Side-chain replacements in a minibinder against catalase

The starting design is an 81-residue minibinder built mainly from two helices, and modelling finds no dependable way for it to sit on its target, catalase. The target sequence may represent just one domain.

Target: MLRAVWKNILYILEHKLNVLIECWKEGLFLQGIVHDWSKFSPQEFMPYAKKFFYKGQKDSIDELKWKYAWLHHQHKNKHHWEHWVVDPKNKQALPMPRKYLLEMVCDWRSFSRKWGRRVKASTMDLSGNIILHPDTKKELEDILEKKKAEDARWKNRDAI

Starting design: KREKREEEFLELMEKVQEKKQERMLPLLIKLIKAIKKFGNGGNPKDIRKLIKEFIKQFDQIYDETDEMMDELRMMLPEEIA

Predicted complex (target, then binder):
Amino acid sequence: MLRAVWKNILYILEHKLNVLIECWKEGLFLQGIVHDWSKFSPQEFMPYAKKFFYKGQKDSIDELKWKYAWLHHQHKNKHHWEHWVVDPKNKQALPMPRKYLLEMVCDWRSFSRKWGRRVKASTMDLSGNIILHPDTKKELEDILEKKKAEDARWKNRDAI
Amino acid sequence: KREKREEEFLELMEKVQEKKQERMLPLLIKLIKAIKKFGNGGNPKDIRKLIKEFIKQFDQIYDETDEMMDELRMMLPEEIA
């Protein structure tokens, strides 16, 4: 268990650093620093450590604690689109404020920094499971198109 | 044979993560110290330079580990989507 705790700490720190970099590029300095701070809370830290980094036996109580941790995370973090969903059956959501929409994109792009092509925009399901207000969806599409151009310039910089 | 390949993949993954994190911790400490100095009346121009340098050094870590990540990608051609 001590090893899982340490691995969870290192994972959270690496994730926060990757998000921080993407947020700073967008001028979101404070949001980048506080991003995912709830992962250190009692409600989330141990369930996350056990879910992803503990190699021992897990039972049905552990799985329930994980589900509460995930729900707590969505509730505490406005950069999760689930936070804004009012009626999932009718696919109704409130508009995401732009600062949280940008933070969500930064969160997604942090995985691209870590894993490269395999965990990029292709893992963001814009048409399937994500429920967004129509105005937010249009704004998101514009942001992602700009990021494709930015990604092209980034690769050209490395080549030189 | 499959179990041995998965063990080799997980071992290399752990080595990559350890190498990244070993390089990241000093950078994080340096950033925290600079933020504290800025909060204690530090020069705002220095924070811009610090951010640029932090991003540059952090990106170099990913460049340095990219070859190991390519090796990981070749080890599991069929499983991970």
């Amino acid at each position: 268990m001590l090893r899982a705790v340490w691995k969870n700490i290192l994972y959270i720190l690496e994730h926060k650093l990757n998000v921080l970099i993407e947020c700073w590029k967008e001028g979101l300095f404070l949001q980048g620093i506080v991003h995912d701070w709830s992962k250190f809370s009692p409600q989330e830290f141990m369930p996350y450590a056990k879910k992803f980094f503990y190699k021992g036996q897990k039972d049905s109580i552990d799985e329930l604690k994980w589900k509460y941790a995930w729900l707590h995370h969505q509730h505490k973090n406005k950069h999760h689109w689930e936070h804004w969903v009012v009626d999932p059956k009718n696919k109704q959501a409130l508009p995401m404020p732009r600062k949280y929409l940008l933070e969500m994109v930064c969160d997604w792009r942090s995985f691209s920094r870590k894993w490269g092509r395999r965990v990029k925009a292709s893992t963001m399901d814009l048409s399937g499971n994500i429920i967004l207000h129509p105005d937010t969806k249009k704004e998101l599409e514009d942001i992602l198109e700009k990021k494709k151009a930015e990604d092209a310039r980034w690769k050209n910089r490395d080549a030189i | 044979k499959r179990e041995k390949r998965e063990e080799e993949f997980l071992e290399l993954m752990e080595k990559v993560q350890e190498k990244k994190q070993e390089r990241m911790l000093p950078l994080l400490i340096k950033l925290i110290k600079a933020i504290k100095k800025f909060g204690n009346g530090g020069n705002p121009k220095d924070i811009r330079k610090l951010i640029k340098e932090f991003i540059k050094q952090f990106d170099q870590i990913y460049d340095e580990t990219d070859e190991m990540m390519d090796e990981l990608r070749m080890m599991l051609p069929e499983e991970i989507a």

All structures here are computed models of target and binder together, and all outcomes are predicted from them, not measured. Each variant is made from, and compared with, the current lead, meaning the best design so far.

What does Q21N+Y62R do to the starting design?

Prediction: Q21N+Y62R ranks higher and becomes the current lead. The binder now has a defined placement. On its first helix, Asn21 rests against target Leu10. On its second, Arg62 hydrogen-bonds to the backbone of target Arg113 and lies against target Lys114 and Trp154. Arginine's long stem and hydrogen-bonding tip may suit this site despite the nearby positive charges of target Arg113 and Arg153, but the gain belongs to the two replacements together.

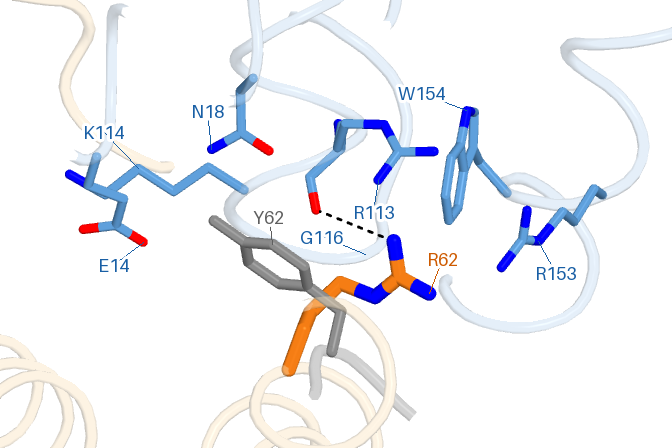
Y62R near target Arg113, Lys114 and Trp154, with the old side chain in gray, the new one in orange and target residues in blue. These views use one predicted model apiece and draw its polar contacts as dashes; the discussion ignores those that don't recur across predictions.

How does I51H, on the second helix, compare?

Prediction: I51H is predicted to destabilize the complex greatly. Binder Ile51 only grazes target Trp24, yet with histidine there the binder has no reliable placement. So light a contact does not explain the size of the drop, though a polar ring may be a poor match for this hydrophobic neighborhood.

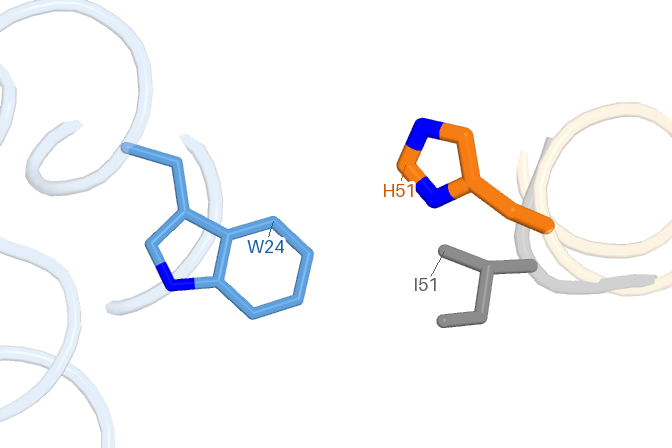
I51H laid onto the earlier design's pose, beside target Trp24.

What follows from I55G, one turn along the same helix?

Prediction: I55G ranks far lower. Binder Ile55 sits against target Ile21, and the glycine variant finds no settled position. Glycine removes the hydrophobic side chain and also tends to loosen helices, so either effect could contribute.

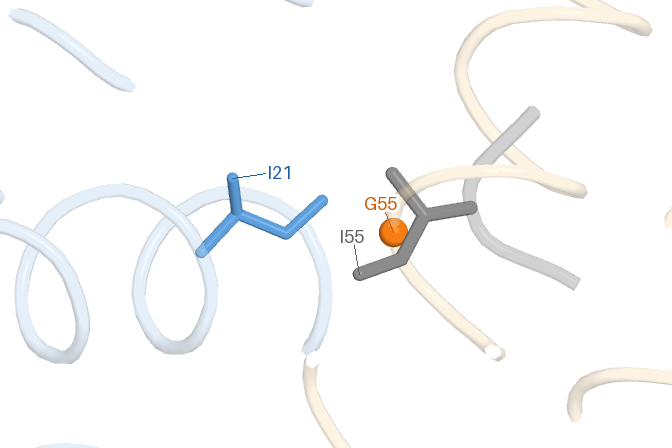
I55G beside target Ile21.

What happens with K20E, on the first helix?

Prediction: K20E is predicted to be strongly deleterious. Binder Lys20 forms a salt bridge with target Glu14 and a hydrogen bond to the backbone of target Lys114. After the replacement, the arrangement of the chains is uncertain. Glutamate would put negative charge beside negative charge and could not donate that hydrogen bond, which is a likely explanation.

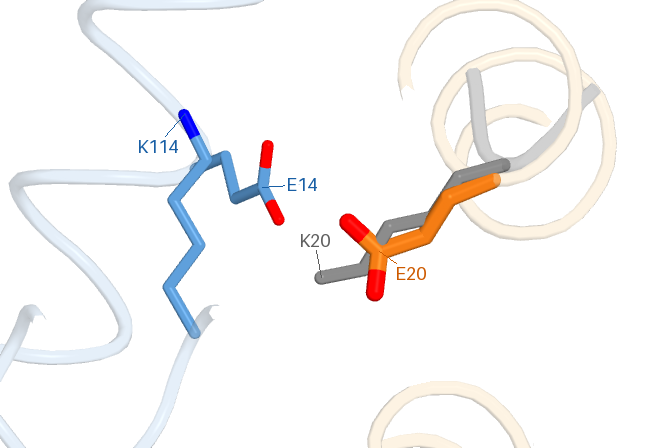
K20E laid onto the earlier design's pose, with target Glu14 and Lys114.

How does L28G+R62K+R73A fare?

Prediction: L28G+R62K+R73A is far inferior by the score. In the current lead, binder Leu28 brushes target Leu13 and Leu17, while binder Arg62 and Arg73 hydrogen-bond to the target backbone at Arg113 and Arg157, respectively. The variant cannot be placed with confidence. Lysine keeps arginine's charge without its broad tip, alanine cannot make a side-chain hydrogen bond, and glycine may weaken the first helix. Their effects cannot be separated.

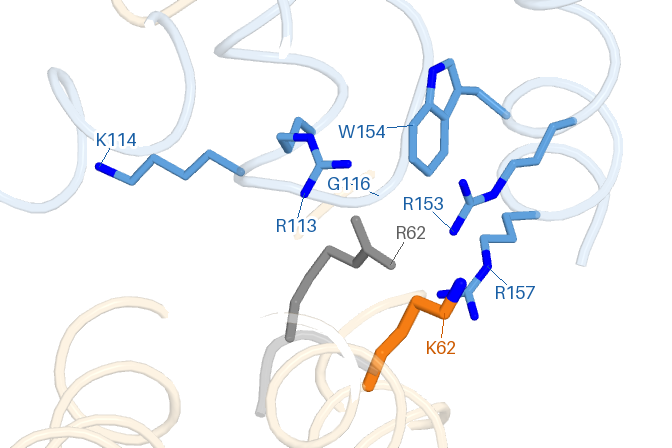
R62K laid onto the earlier design's pose, among target Arg113, Lys114, Trp154 and Arg157.

What about L28M+R62G+P77A?

Prediction: L28M+R62G+P77A ranks far below the current lead. It gives up the binder's Arg62 side chain and its loop residue Pro77, which leans on target Lys120, and no clear binding mode remains. Methionine is a fairly mild substitute for leucine, so glycine within the second helix is a more natural suspect, although it is not tested alone.

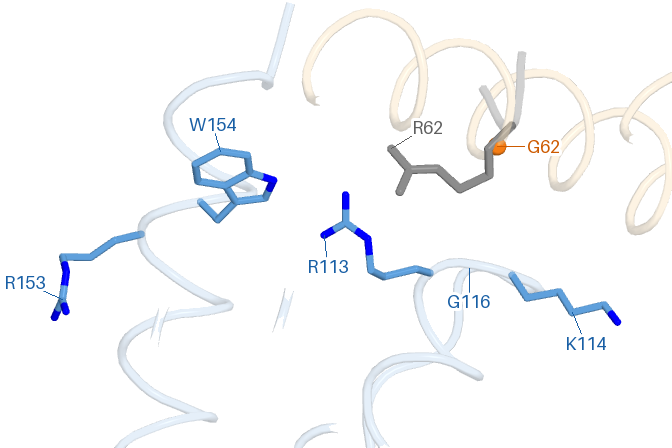
R62G with target Arg113, Lys114 and Trp154.

Where does I51V+R62P+E78D rank?

Prediction: I51V+R62P+E78D ranks lower. Valine shortens binder Ile51 beside target Trp24, proline removes the reach of binder Arg62 toward target Arg113, and binder Glu78 has no lasting target contact to lose. The variant's position is unresolved. Proline lacks the backbone NH that a helix uses for hydrogen bonding, so distortion of the second helix may play a part.

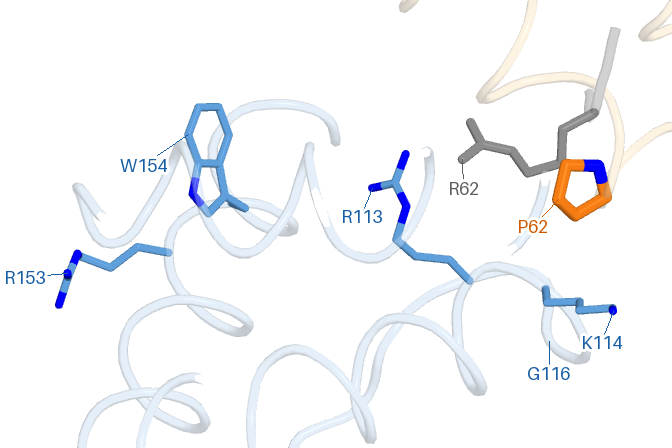
R62P near target Arg113, Lys114 and Trp154.

What is the effect of E14Q+E78P?

Prediction: E14Q+E78P is predicted to destabilize the complex severely. The binder's own Glu14, on the first helix, forms salt bridges with target Lys7 and Lys55, whereas the variant has no well-defined seat. Glutamine is similar in size but neutral, which suggests that the charge matters. Proline in the binder's loop could also contribute.

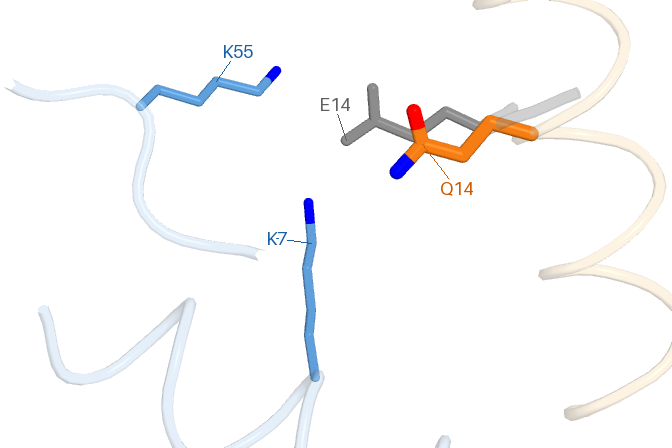
E14Q with target Lys7 and Lys55.

How does the complex respond to F58L+R62H?

Prediction: F58L+R62H is markedly inferior by the score. Binder Phe58 lies across target Glu14, Leu17, Asn18 and Ile21, a turn away from binder Arg62. With both replaced, the model no longer settles on a placement. Leucine may cover the target helix differently, and histidine may fall short of the backbone that arginine reaches.

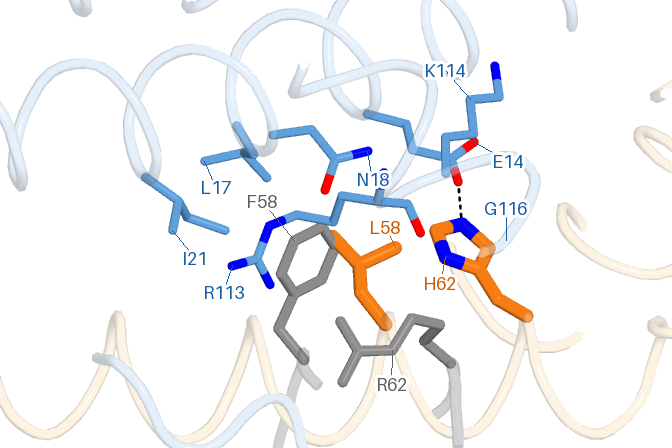
F58L and R62H with target Glu14, Leu17, Asn18, Ile21, Arg113 and Lys114.

What comes of K20Q+F54M+D63P?

Prediction: K20Q+F54M+D63P is predicted to be highly deleterious. In the current lead, binder Lys20 pairs with target Glu14, binder Phe54 rests on target Leu17, and binder Asp63 just reaches target Arg157. The variant has no trustworthy fit. Losing the lysine's charge is consistent with the K20E result, but a proline inside the second helix is also a plausible cause.

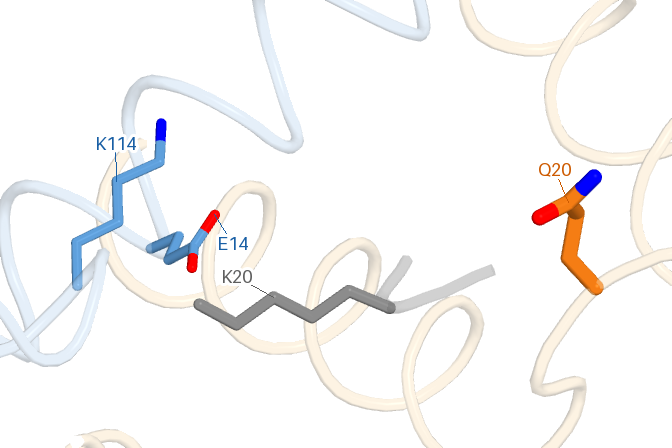
K20Q laid onto the earlier design's pose, with target Glu14 and Lys114.

How does F9Y+E14I compare with the current lead?

Prediction: F9Y+E14I ranks much lower. Binder Phe9 makes no consistent contact with the target, while isoleucine at binder position 14 cannot form salt bridges with target Lys7 and Lys55. The binder's location becomes unclear. As with E14Q+E78P, loss of the acid is a reasonable but unisolated explanation.

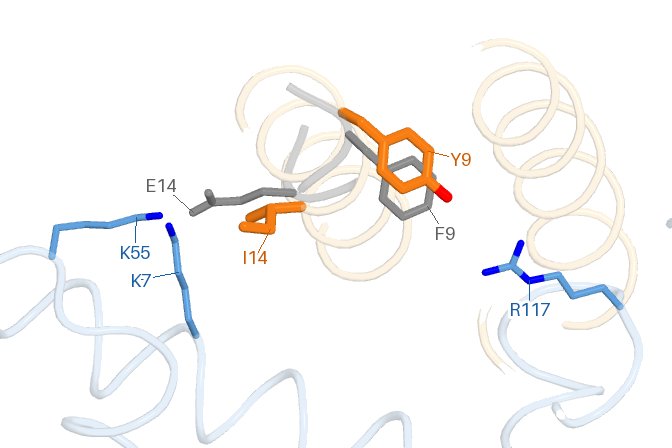
F9Y and E14I laid onto the earlier design's pose, with target Lys7, Lys55 and Arg117.

What does M69Y+I80W do?

Prediction: M69Y+I80W is predicted to destabilize the complex. Binder Met69, on the second helix, nestles against target Trp115, and binder Ile80, in the loop, skims target Phe111. The variant yields no dependable geometry. Both new side chains are large, rigid aromatics that may not fit where the smaller ones do.

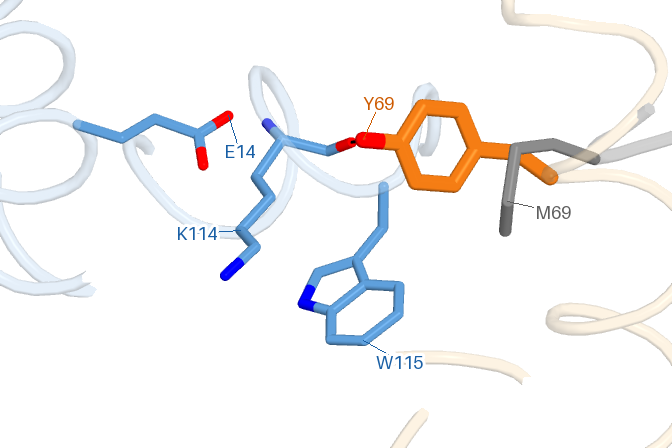
M69Y with target Glu14, Lys114 and Trp115.

And E14P+L28F+I80V?

Prediction: By the score, E14P+L28F+I80V is far inferior. Binder position 14 loses the charge that pairs with target Lys7 and Lys55 and gains a helix breaker. Binder position 28 grows bulkier beside target Leu13 and Leu17, and position 80 shrinks beside target Phe111. With no reliable placement for the variant, the contacts cannot show which change matters most.

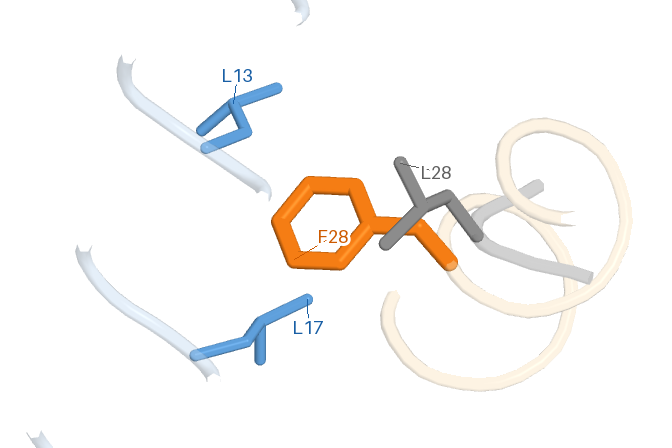
L28F laid onto the earlier design's pose, beside target Leu13 and Leu17.

What happens with L25A+F58H+L76Y?

Prediction: L25A+F58H+L76Y is predicted to stabilize the complex greatly and becomes the current lead. Binder His58 still lies against target Glu14, and it hydrogen-bonds to target Glu14 and Asn18, which phenylalanine could only cover. Binder Ala25 touches target Leu10 as well as Trp6, the leucine's earlier partner. Binder position 76 has no regular target contact before or after.

The binder also shifts. Its Leu28, Leu31 and Ile32 gain contact with target Glu14, Leu17 and Leu13, respectively. Meanwhile binder Met13 leaves target Trp115, and hydrogen bonds are lost from binder Gln17 to target Glu14 and from binder Lys20 to the backbone of target Lys114. Alanine may let the first helix settle closer while histidine satisfies polar groups, but no single replacement can be credited.

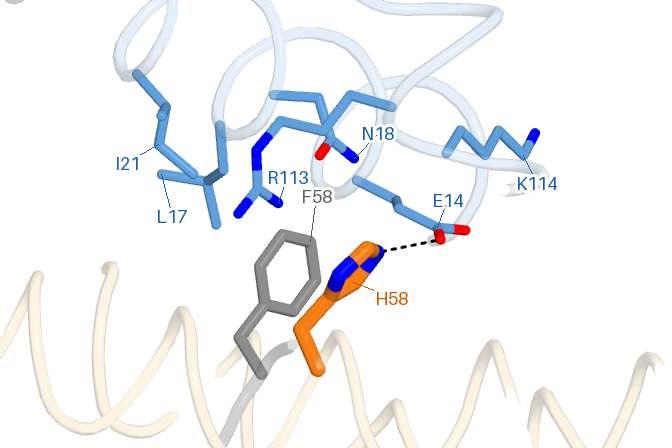
F58H with target Glu14, Leu17, Asn18 and Ile21.

How does F54V, on the second helix, fare?

Prediction: F54V is predicted to be beneficial and is carried forward into the current lead. Since the shift, binder Phe54 makes only glancing contact with target Leu17, whereas Val54 fits against it. A compact hydrophobic side chain seems to suit this space better than a large ring.

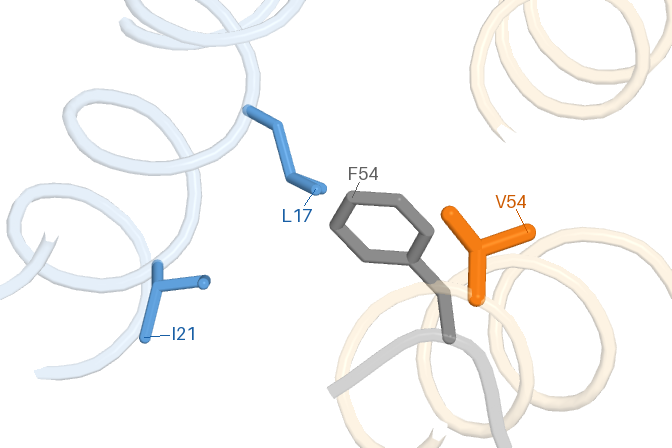
F54V with target Leu17 and Ile21.

What is the effect of Q17M, on the first helix?

Prediction: Q17M ranks far lower. Binder Gln17 lightly touches target Trp115, and Met17 has no persistent partner on the target. Elsewhere, binder Met24 gains contact with target Glu14, but binder Arg48 parts from target Phe29, binder His58 loses its hydrogen bond to target Asn18, and binder Arg62 leaves target Trp115. The local contact explains little, so the cost may come from these wider changes.

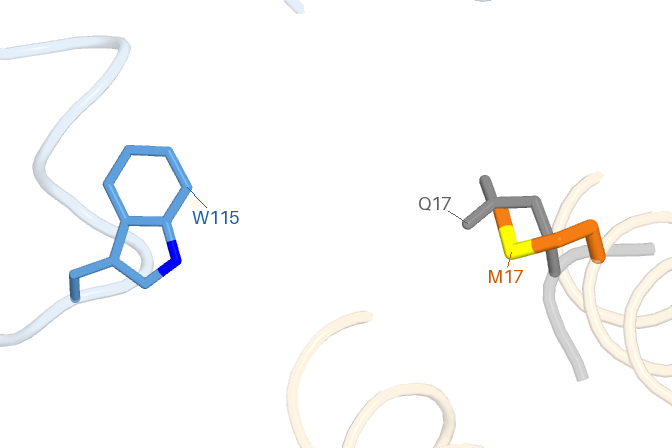
Q17M beside target Trp115.

The best design overall carries Q21N+L25A+F54V+F58H+Y62R+L76Y. It ranks far higher than the starting design, and its interface is predicted with confidence.

Final design: KREKREEEFLELMEKVQEKKNERMAPLLIKLIKAIKKFGNGGNPKDIRKLIKEVIKQHDQIRDETDEMMDELRMMYPEEIA

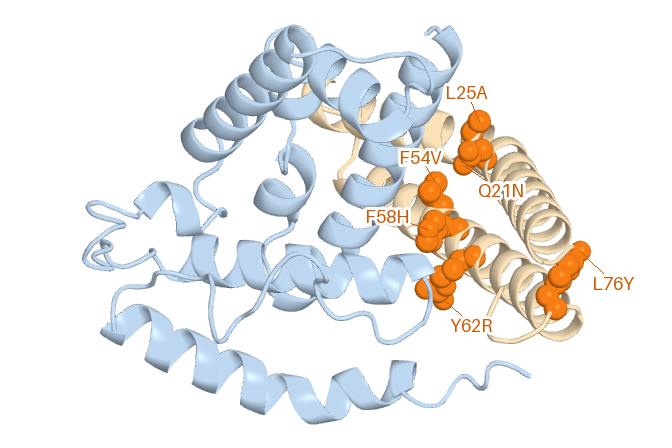
The whole final complex, with the target in pale blue, the binder in pale orange and side chains that differ from the start as orange spheres.

What does this target want from a binder?

The predictions favor a hydrophobic face spread over both binder helices. On the first, Ala25, Leu28, Leu31 and Ile32 cover target Trp6, Leu10, Leu13 and Leu17, with binder Asn21 also against target Leu10. Binder Ile35 and Phe38 extend this face to target Phe29, Leu30 and Ile33. On the second helix, Ile51, Val54 and Ile55 meet target Leu17, Leu20, Ile21, Trp24 and Phe29. Single replacements support branched aliphatic side chains at all three of these binder positions.

Around that face, the predictions favor matched polar groups. The clearest case is a positive side chain at binder position 20, opposite target Glu14. Combined replacements also point to an acid at binder position 14 for target Lys55, histidine at 58 for target Glu14 and Asn18, and arginine at 62 for the backbone of target Arg113. In the final model, further salt bridges join binder Glu18 to target Arg3, binder Asp59 to target Arg113, and binder Asp66 and Asp70 to target Arg117.

On the binder, the predictions disfavor charge reversal at 20, histidine at 51, glycine at 55 and methionine at 17. Every variant that puts glycine or proline in a helix, or removes the binder's Glu14 or Arg62, also ranks lower, though nearly all of these carry other replacements. As binder positions 17 and 51 show, a light contact in the model does not mean that a residue can be changed freely.